Scientist: How does the starting design, an antibody Fv, sit on its target, a HicA-family addiction module toxin from Cyanophyceae?

Target: MPKLPRISGSEAVKALGRMGFYLDRQTGSHAVLKKPLVNESEEPCGEVVCVVPLHRELKTGTLAGVLKQAQVNPEEFISNL

Starting design: VH: EVQLVQSGAEVKKPGASVKVSCKASGYTFTRYDIHWVRQAPGQGLEWIGGIVPFNGNTFYRRKFQGRVTMTADTSTSTVYMELSSLRSEDTAVYYCARIGRRRRWRFAYWGQGTLVTVSS VL: DVQVTQSPSSLSASVGDRVTITCRSSQSLLSSNGKSSLSWYLHKPGKAPQLLIYEASTRASGVPDRFSGSGSGTDFTLTISSLQPEDFATYYCQQHWLLTTTFGQGTKVEIK

Folding the sequences together gives this model.
Amino acid sequence: MPKLPRISGSEAVKALGRMGFYLDRQTGSHAVLKKPLVNESEEPCGEVVCVVPLHRELKTGTLAGVLKQAQVNPEEFISNL
Amino acid sequence: EVQLVQSGAEVKKPGASVKVSCKASGYTFTRYDIHWVRQAPGQGLEWIGGIVPFNGNTFYRRKFQGRVTMTADTSTSTVYMELSSLRSEDTAVYYCARIGRRRRWRFAYWGQGTLVTVSS
Amino acid sequence: DVQVTQSPSSLSASVGDRVTITCRSSQSLLSSNGKSSLSWYLHKPGKAPQLLIYEASTRASGVPDRFSGSGSGTDFTLTISSLQPEDFATYYCQQHWLLTTTFGQGTKVEIK
């Protein structure tokens, strides 16, 4: 796990958007993001859902939890910031 | 020096499609998203969508979802925007624009614009 | 969708006047670092738009000091402290909250 930066919820949402997540809904304090999944045959096989708190600064543990929920490589996430 | 050079003006009939190109130079093409903005005569600026050239992911304004397709060709450092099922209200100058920073969609560099005229 | 509304739609002013344009967002644009996801552009006929201000108050490179941006959250202002002949243009605010962006309807500044 690379060292995660102290970023906002909105910055995290933008990076996940660059990685193929779309905004499903916003509840004021949280953003629900989804990314369609495909199998080896490029057929739809579900989706990944993650919830990003829209705080001014996410603690690194919170961001780590978001990335785990999103099933994204943390190094790839950082390259999308 | 960052430059975005767009393809030339086009005249189309209703129901046709148009594909506008935007060739980028002066920076690492895959590091910065390209967005498209248009202005119809007498109207304000309207965001259409954007593309991440690194992986081809797109963001489309809901109004254009289903009619717009954006693609990127990294070998030529060129982004394309195709708008289908054209109507007269699609007559506009179409601009490509590059963001300044990846997290912020401020449009720091702009192409020269491409006039698309849709008339019967 | 986040909407932004500009006021006024147009104005006439003389060279040397102080001009103020406002932009109001339907929801807060304030992000993590205390900066708001709002930019201002200048657009002249026949030319591409030009970025003036980003993050509500930061001048883009090469933009003269007479242009300033202020505000946070939902209410924003572009100020031209001493209007010059080359400032005749239409001005747009732009929000870029989360994964969308929209422009205000524009403010036409006429120099008379």
């Amino acid at each position: 796990m690379p060292k995660l930066p102290r970023i906002s919820g909105s910055e995290a949402v933008k990076a996940l958007g660059r990685m193929g997540f779309y905004l499903d809904r916003q509840t004021g304090s949280h953003a629900v993001l989804k990314k369609p999944l495909v199998n080896e045959s490029e057929e739809p096989c579900g989706e990944v859902v993650c919830v990003v708190p829209l705080h001014r600064e996410l603690k690194t543990g919170t961001l780590a939890g978001v990335l785990k929920q999103a099933q994204v490589n943390p190094e790839e996430f950082i390259s999308n910031l | 020096e960052v430059q975005l050079v767009q393809s030339g003006a086009e005249v189309k009939k209703p129901g046709a499609s148009v594909k506008v190109s935007c060739k980028a130079s002066g920076y690492t093409f895959t590091r910065y998203d390209i967005h498209w903005v248009r202005q119809a005569p007498g109207q304000g600026l309207e965001w259409i969508g954007g593309i991440v050239p690194f992986n081809g992911n797109t963001f489309y304004r809901r109004k254009f979802q289903g009619r717009v397709t954006m693609t990127a060709d990294t070998s030529t450092s060129t982004v394309y925007m195709e708008l289908s099922s054209l109507r007269s209200e699609d007559t506009a100058v179409y601009y490509c624009a590059r963001i300044g920073r990846r997290r912020r969609w401020r449009f720091a560099y702009w192409g020269q614009g491409t006039l698309v005229t849709v008339s019967s | 969708d986040v909407q932004v509304t500009q006021s006024p739609s147009s104005l006439s002013a003389s060279v040397g006047d102080r001009v103020t344009i406002t932009c109001r967002s339907s929801q807060s644009l304030l992000s993590s670092n205390g900066k708001s996801s709002l930019s201002w552009y200048l657009h002249k006929p026949g030319k591409a738009p030009q970025l003036l201000i980003y993050e509500a108050s930061t001048r883009a490179s090469g933009v003269p000091d007479r242009f300033s941006g202020s505000g946070s959250g939902t209410d924003f202002t572009l100020t031209i402290s001493s209007l010059q002949p080359e400032d005749f243009a239409t001005y747009y605010c732009q929000q870029h909250w989360l994964l969308t962006t929209t422009f205000g309807q524009g403010t036409k500044v006429e120099i008379k």

Colleague: Every structure and effect on binding here comes from computation, not experiment. Numbering is sequential along each chain; H: and L: mark the binder's heavy and light chains, and target residues have no prefix.

The Fv centres on a target helix. Arg18 forms a salt bridge with H:Asp33, rests against H:Val52, and hydrogen-bonds through its backbone to H:Asn55 and H:Asn57. Glu11 pairs with H:Arg103 and H:Arg104, while CDR-L3 covers Ser10, Val13, Lys14 and Gly17.

Scientist: What does L:L99M do?

Colleague: It ranks worse than the start, which remains the current lead. L:Leu99 in CDR-L3 nestles against Val13, Lys14, Gly17 and Tyr22. The methionine mutant has no reliable pose, but leucine's compact, branched shape may fit this patch better.

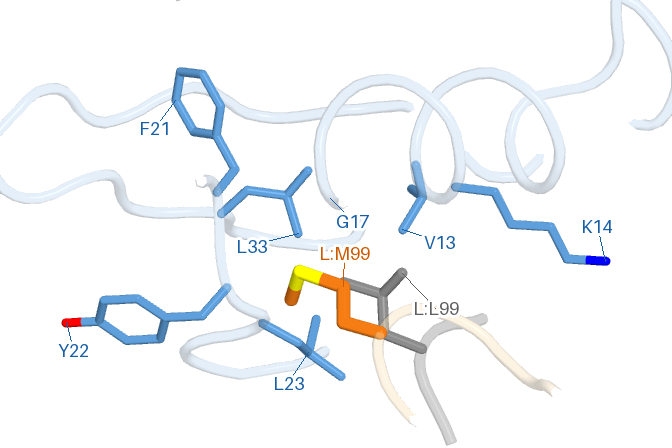
L:L99M near Val13, Lys14, Gly17 and Tyr22, with the old side chain gray, the new one orange and target residues blue. Throughout, dashed lines are the polar contacts of just the one model drawn; the text follows the consensus of the predictions, so the two can differ.

Scientist: And L:S31D, in CDR-L1?

Colleague: Predicted affinity increases, making this the current lead. Serine only grazes Ser10 and Arg56, whereas aspartate hydrogen-bonds to Ser8. Its carboxylate reaches farther and is a good acceptor, which probably helps anchor the loop.

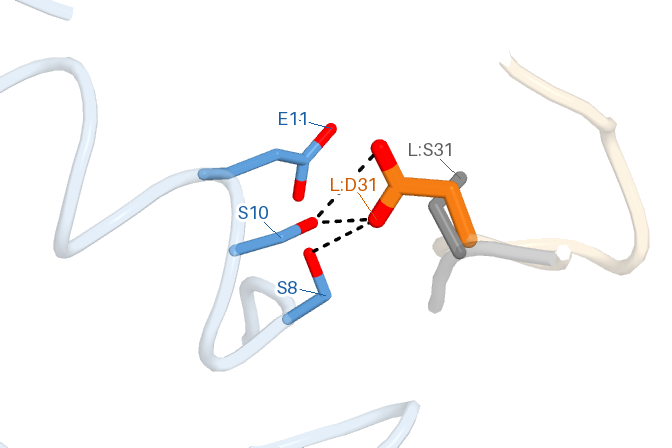
L:S31D beside Ser8, Ser10 and Glu11.

Scientist: How does L:W97S fare?

Colleague: It comes out far behind in the prediction. The CDR-L3 tryptophan lies against Ser10, and with serine the complex cannot be placed confidently. Losing the broad aromatic surface is a plausible cause.

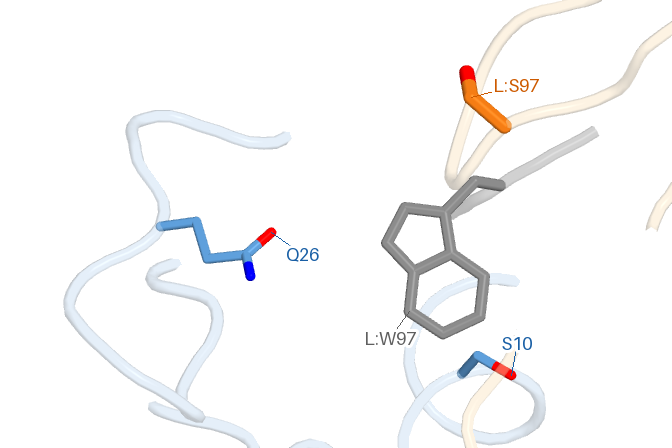
L:W97S with Ser10 and Gln26.

Scientist: What about L:D31W?

Colleague: That is expected to hurt badly, so aspartate stays. No dependable pose emerges, but the mutation removes the carboxylate that bonds to Ser8, and an indole may be too bulky here.

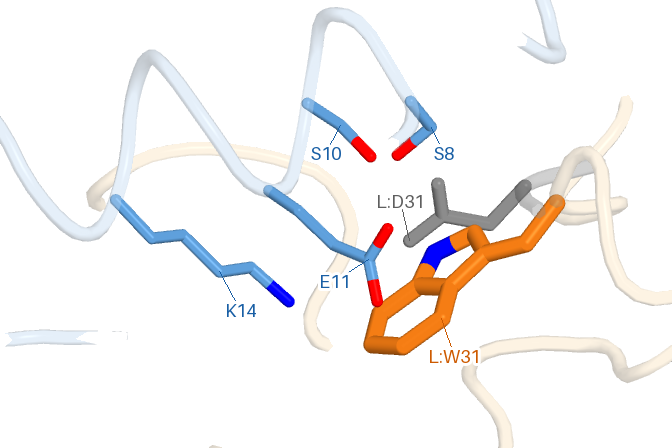
L:D31W near Ser8, Ser10, Glu11 and Lys14.

Scientist: What happens with H:V52D, in CDR-H2?

Colleague: It ranks far worse. Valine supports Arg18, and although aspartate might seem a natural partner for arginine, the mutant's pose is uncertain. H:Asp33 already pairs with that charge, so another acid may sacrifice nonpolar contact for little return.

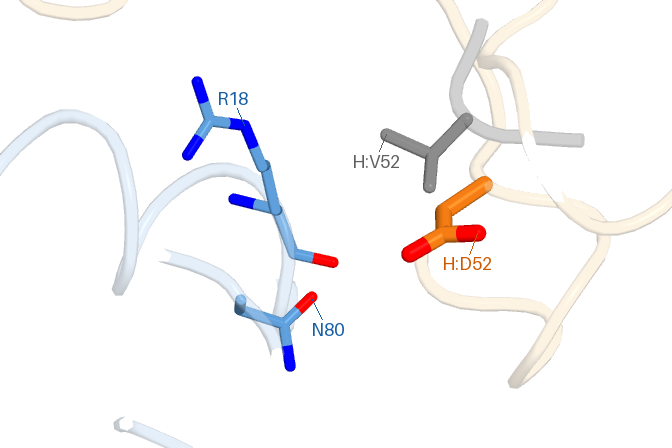
H:V52D beside Arg18 and Asn80.

Scientist: And L:W97Y?

Colleague: This mutant ranks better and becomes the current lead. Tyrosine trades tryptophan's contact with Ser10 for a hydrogen bond to Gln26, suggesting that a ring with a polar tip suits the site. Elsewhere, L:Ser32 gains hydrogen bonds to Ser10, while H:Arg102 leaves the like-charged Arg18 and loses its bond to the Ser79 backbone.

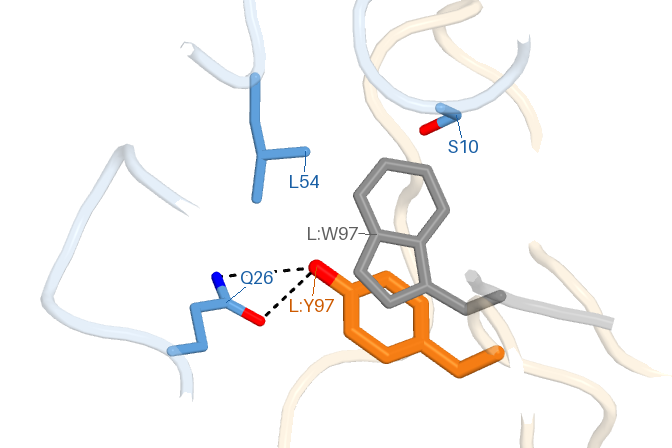
L:W97Y with Ser10, Gln26 and Leu54.

Scientist: How does L:S32T compare?

Colleague: Predicted affinity decreases, so serine is kept. Threonine still leans on Leu54 and His55 but loses serine's hydrogen bonds with Ser10, perhaps because its extra methyl disturbs the geometry. New contacts elsewhere, including a bond from L:Asp31 to Ser10, apparently don't compensate.

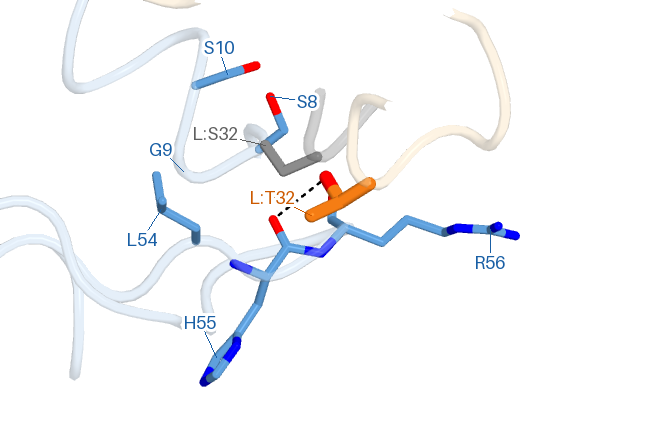
L:S32T among Ser10, Leu54 and His55.

Scientist: What does L:L99F give?

Colleague: It is expected to be a much weaker binder. Leucine's fit against Val13, Lys14, Gly17 and Tyr22 gives way to an unreliable pose. Phenylalanine is hydrophobic too, so the trouble may be its larger, rigid ring.

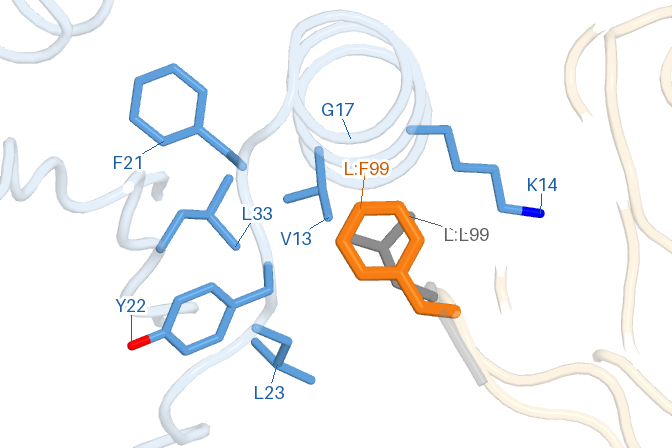
L:L99F near Val13, Lys14, Gly17 and Tyr22.

Scientist: And H:R103Q, in CDR-H3?

Colleague: Predicted affinity decreases sharply. In the current lead, this arginine lies against Leu81 and, despite their shared charge, Arg18, and it hydrogen-bonds to the Leu81 backbone. Glutamine merely brushes Lys14, suggesting that arginine's reach or charge matters. L:Asp31 gains a salt bridge to Lys14, but H:Phe59 loses Gly17 and L:Leu98 loses Leu23.

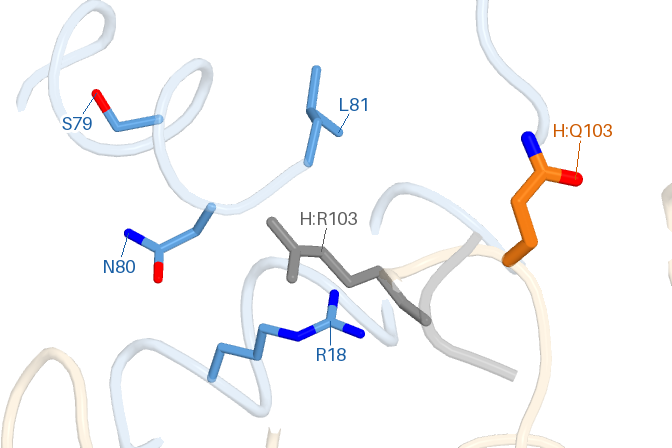
H:R103Q with Arg18, Ser79, Asn80 and Leu81.

Scientist: What about H:R103Y + L:Y97H?

Colleague: The pair ranks far worse, and neither is kept. It replaces both the arginine touching Arg18 and Leu81 and the tyrosine bonded to Gln26. There is no trustworthy pose, and neither mutation can be blamed alone.

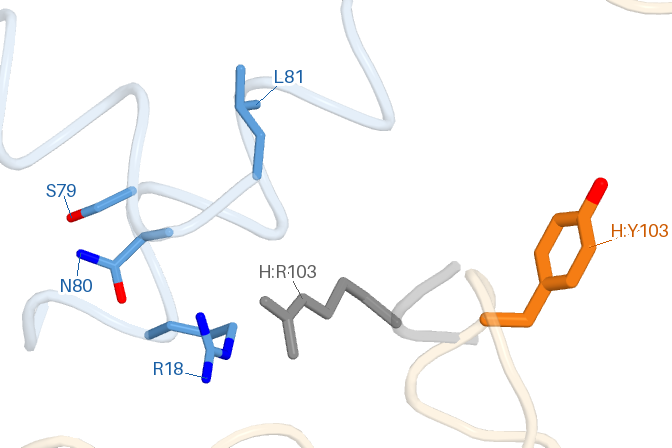
H:R103Y laid onto the earlier design's pose, near Arg18 and Leu81.

Scientist: How does L:G34E do?

Colleague: It comes out ahead in the prediction and takes over as the current lead. Glycine in CDR-L1 scarcely reaches Arg56, while glutamate forms a salt bridge with it, the likely source of the gain. H:Phe54 also settles against Asn80.

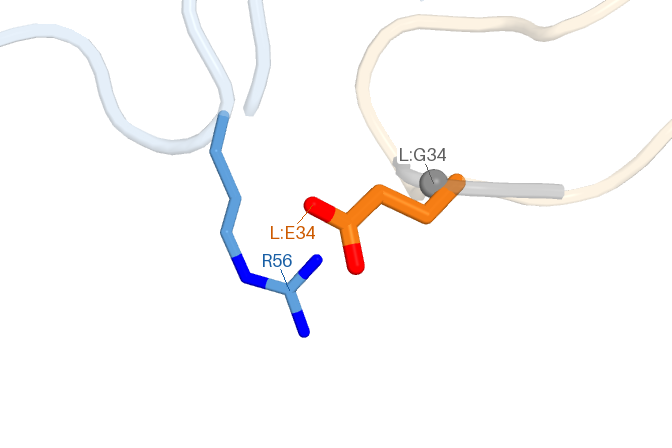
L:G34E beside Arg56.

Scientist: And L:L99Y?

Colleague: It is expected to hurt considerably. Tyrosine touches Lys14 and Gly17 and hydrogen-bonds to the Gly17 backbone, but gives up leucine's contacts with Val13 and Tyr22. H:Arg102 also replaces H:Arg103 against Arg18. As with methionine and phenylalanine, the shape seems a poorer match for this hydrophobic patch.

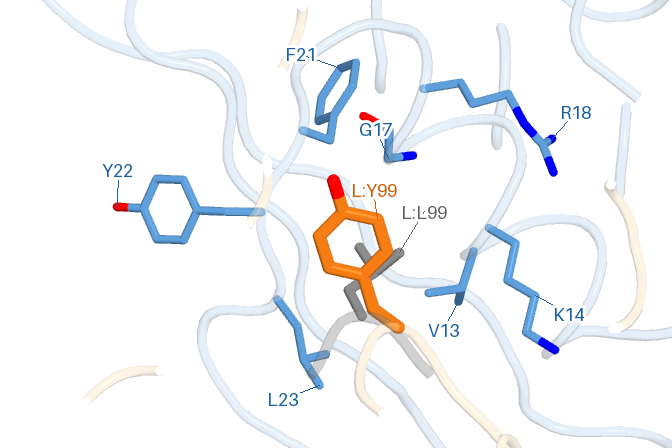
L:L99Y among Val13, Lys14, Gly17 and Tyr22.

Scientist: What is the effect of H:T30G, in CDR-H1?

Colleague: It ranks worse. Threonine only skims Arg18, and glycine makes no lasting contact. H:Arg103 and L:Glu34 even gain contacts, so the interface doesn't explain the result. Glycine may loosen the loop.

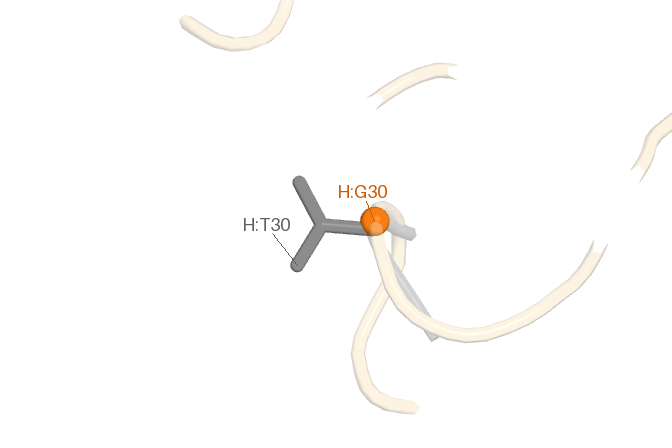
H:T30G, with no target residue close enough to draw.

Scientist: What about L:S32Q?

Colleague: This mutant falls far behind in the prediction. Serine tucks against Gly9 and Ser10, hydrogen-bonding to Ser10 and the Leu54 backbone. Glutamine makes only glancing contacts, including with Ser8, Glu11 and Arg56, and is probably too long for serine's niche. The heavy chain's contacts shift too, with H:Phe54 losing Asn80.

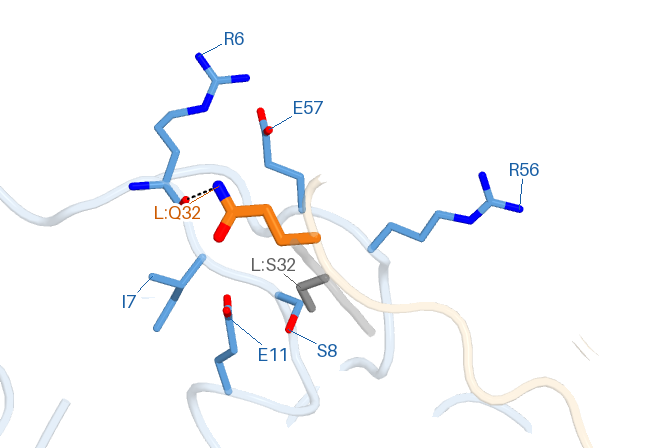
L:S32Q near Ser8, Glu11 and Arg56, with the old binder laid onto the new pose.

Scientist: And H:N57W?

Colleague: It is expected to be a far weaker binder. The CDR-H2 asparagine hydrogen-bonds to the Arg18 backbone. The mutant's pose is unresolved, but a bulky indole presumably cannot stand in for that small amide.

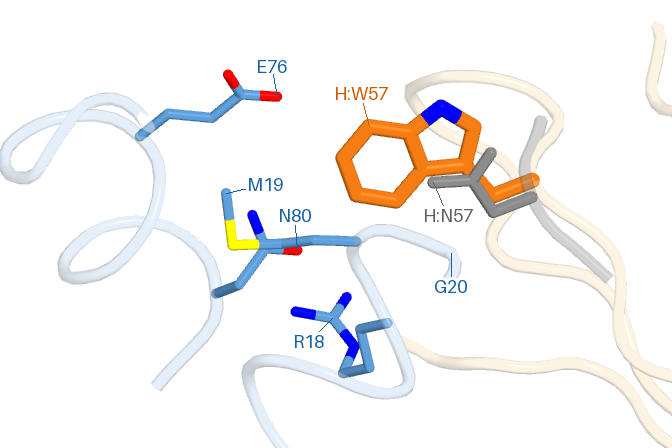
H:N57W laid onto the earlier design's pose, near Arg18, Met19 and Gly20.

Scientist: How does H:F54R + L:H96D fare?

Colleague: Together they are expected to help, and both are kept. In CDR-H2, phenylalanine rests on Ser79 and Asn80, whereas arginine finds no stable partner. In CDR-L3, histidine has no steady contact, whereas aspartate bonds through its own backbone to Lys14, whose positive charge may also favor an acid nearby. Around Arg18, H:Asp33 adds packing and H:Arg102 a backbone hydrogen bond, while H:Arg103 withdraws. Neither mutation can be credited alone.

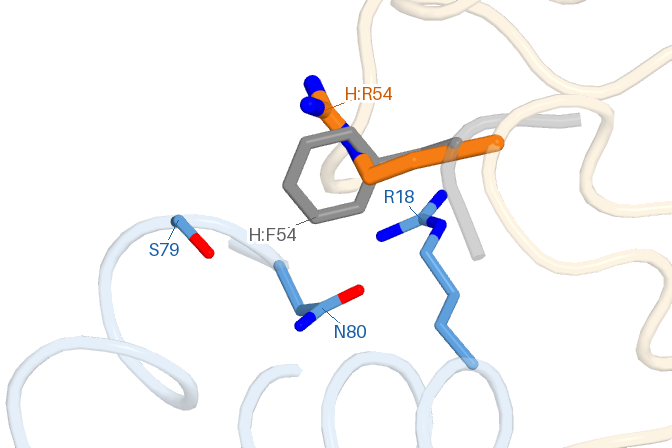
H:F54R with Arg18, Ser79 and Asn80.

Scientist: Which design ranks best overall?

Colleague: That one, carrying H:F54R + L:S31D + L:G34E + L:H96D + L:W97Y. It ranks far better than the start, and its interface is predicted with confidence.

Final design: VH: EVQLVQSGAEVKKPGASVKVSCKASGYTFTRYDIHWVRQAPGQGLEWIGGIVPRNGNTFYRRKFQGRVTMTADTSTSTVYMELSSLRSEDTAVYYCARIGRRRRWRFAYWGQGTLVTVSS VL: DVQVTQSPSSLSASVGDRVTITCRSSQSLLDSNEKSSLSWYLHKPGKAPQLLIYEASTRASGVPDRFSGSGSGTDFTLTISSLQPEDFATYYCQQDYLLTTTFGQGTKVEIK

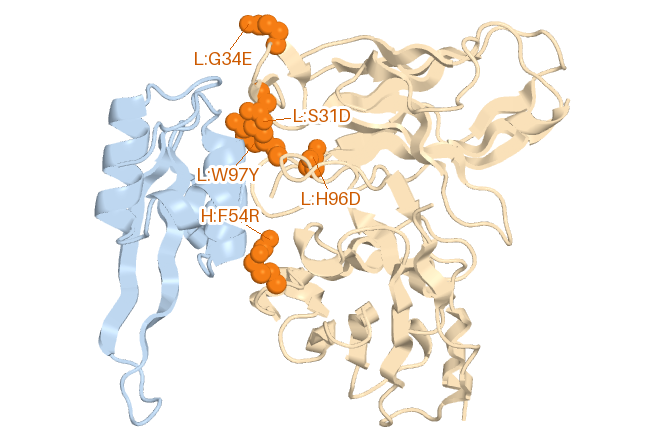
The final complex, with the target pale blue, the binder pale orange and side chains that differ from the start as orange spheres.

Scientist: So what does this target want from a binder?

Colleague: The predictions favor surrounding Arg18 with an acid at H:33, a nonpolar valine at H:52, and small amides at H:55 and H:57 for its backbone. In the final model, CDR-H3 arginines reach Glu11 and the target's C-terminal end; arginine is preferred to glutamine at H:103, though its partners vary.

On the light chain, they favor leucines at L:98 and L:99 over the Val13 patch, tyrosine at L:97, and acids at L:31 for Ser8 and L:34 for Arg56. L:32 does best as a small hydrogen-bonding serine. Individual bonds are less certain than these preferences: in the final model, L:Tyr97 rests on Ser10 and L:Ser32 bonds to Glu11.

They disfavor tryptophan at L:31 or H:57, enlarging L:32, serine at L:97, methionine or aromatic rings at L:99, aspartate at H:52 and glycine at H:30.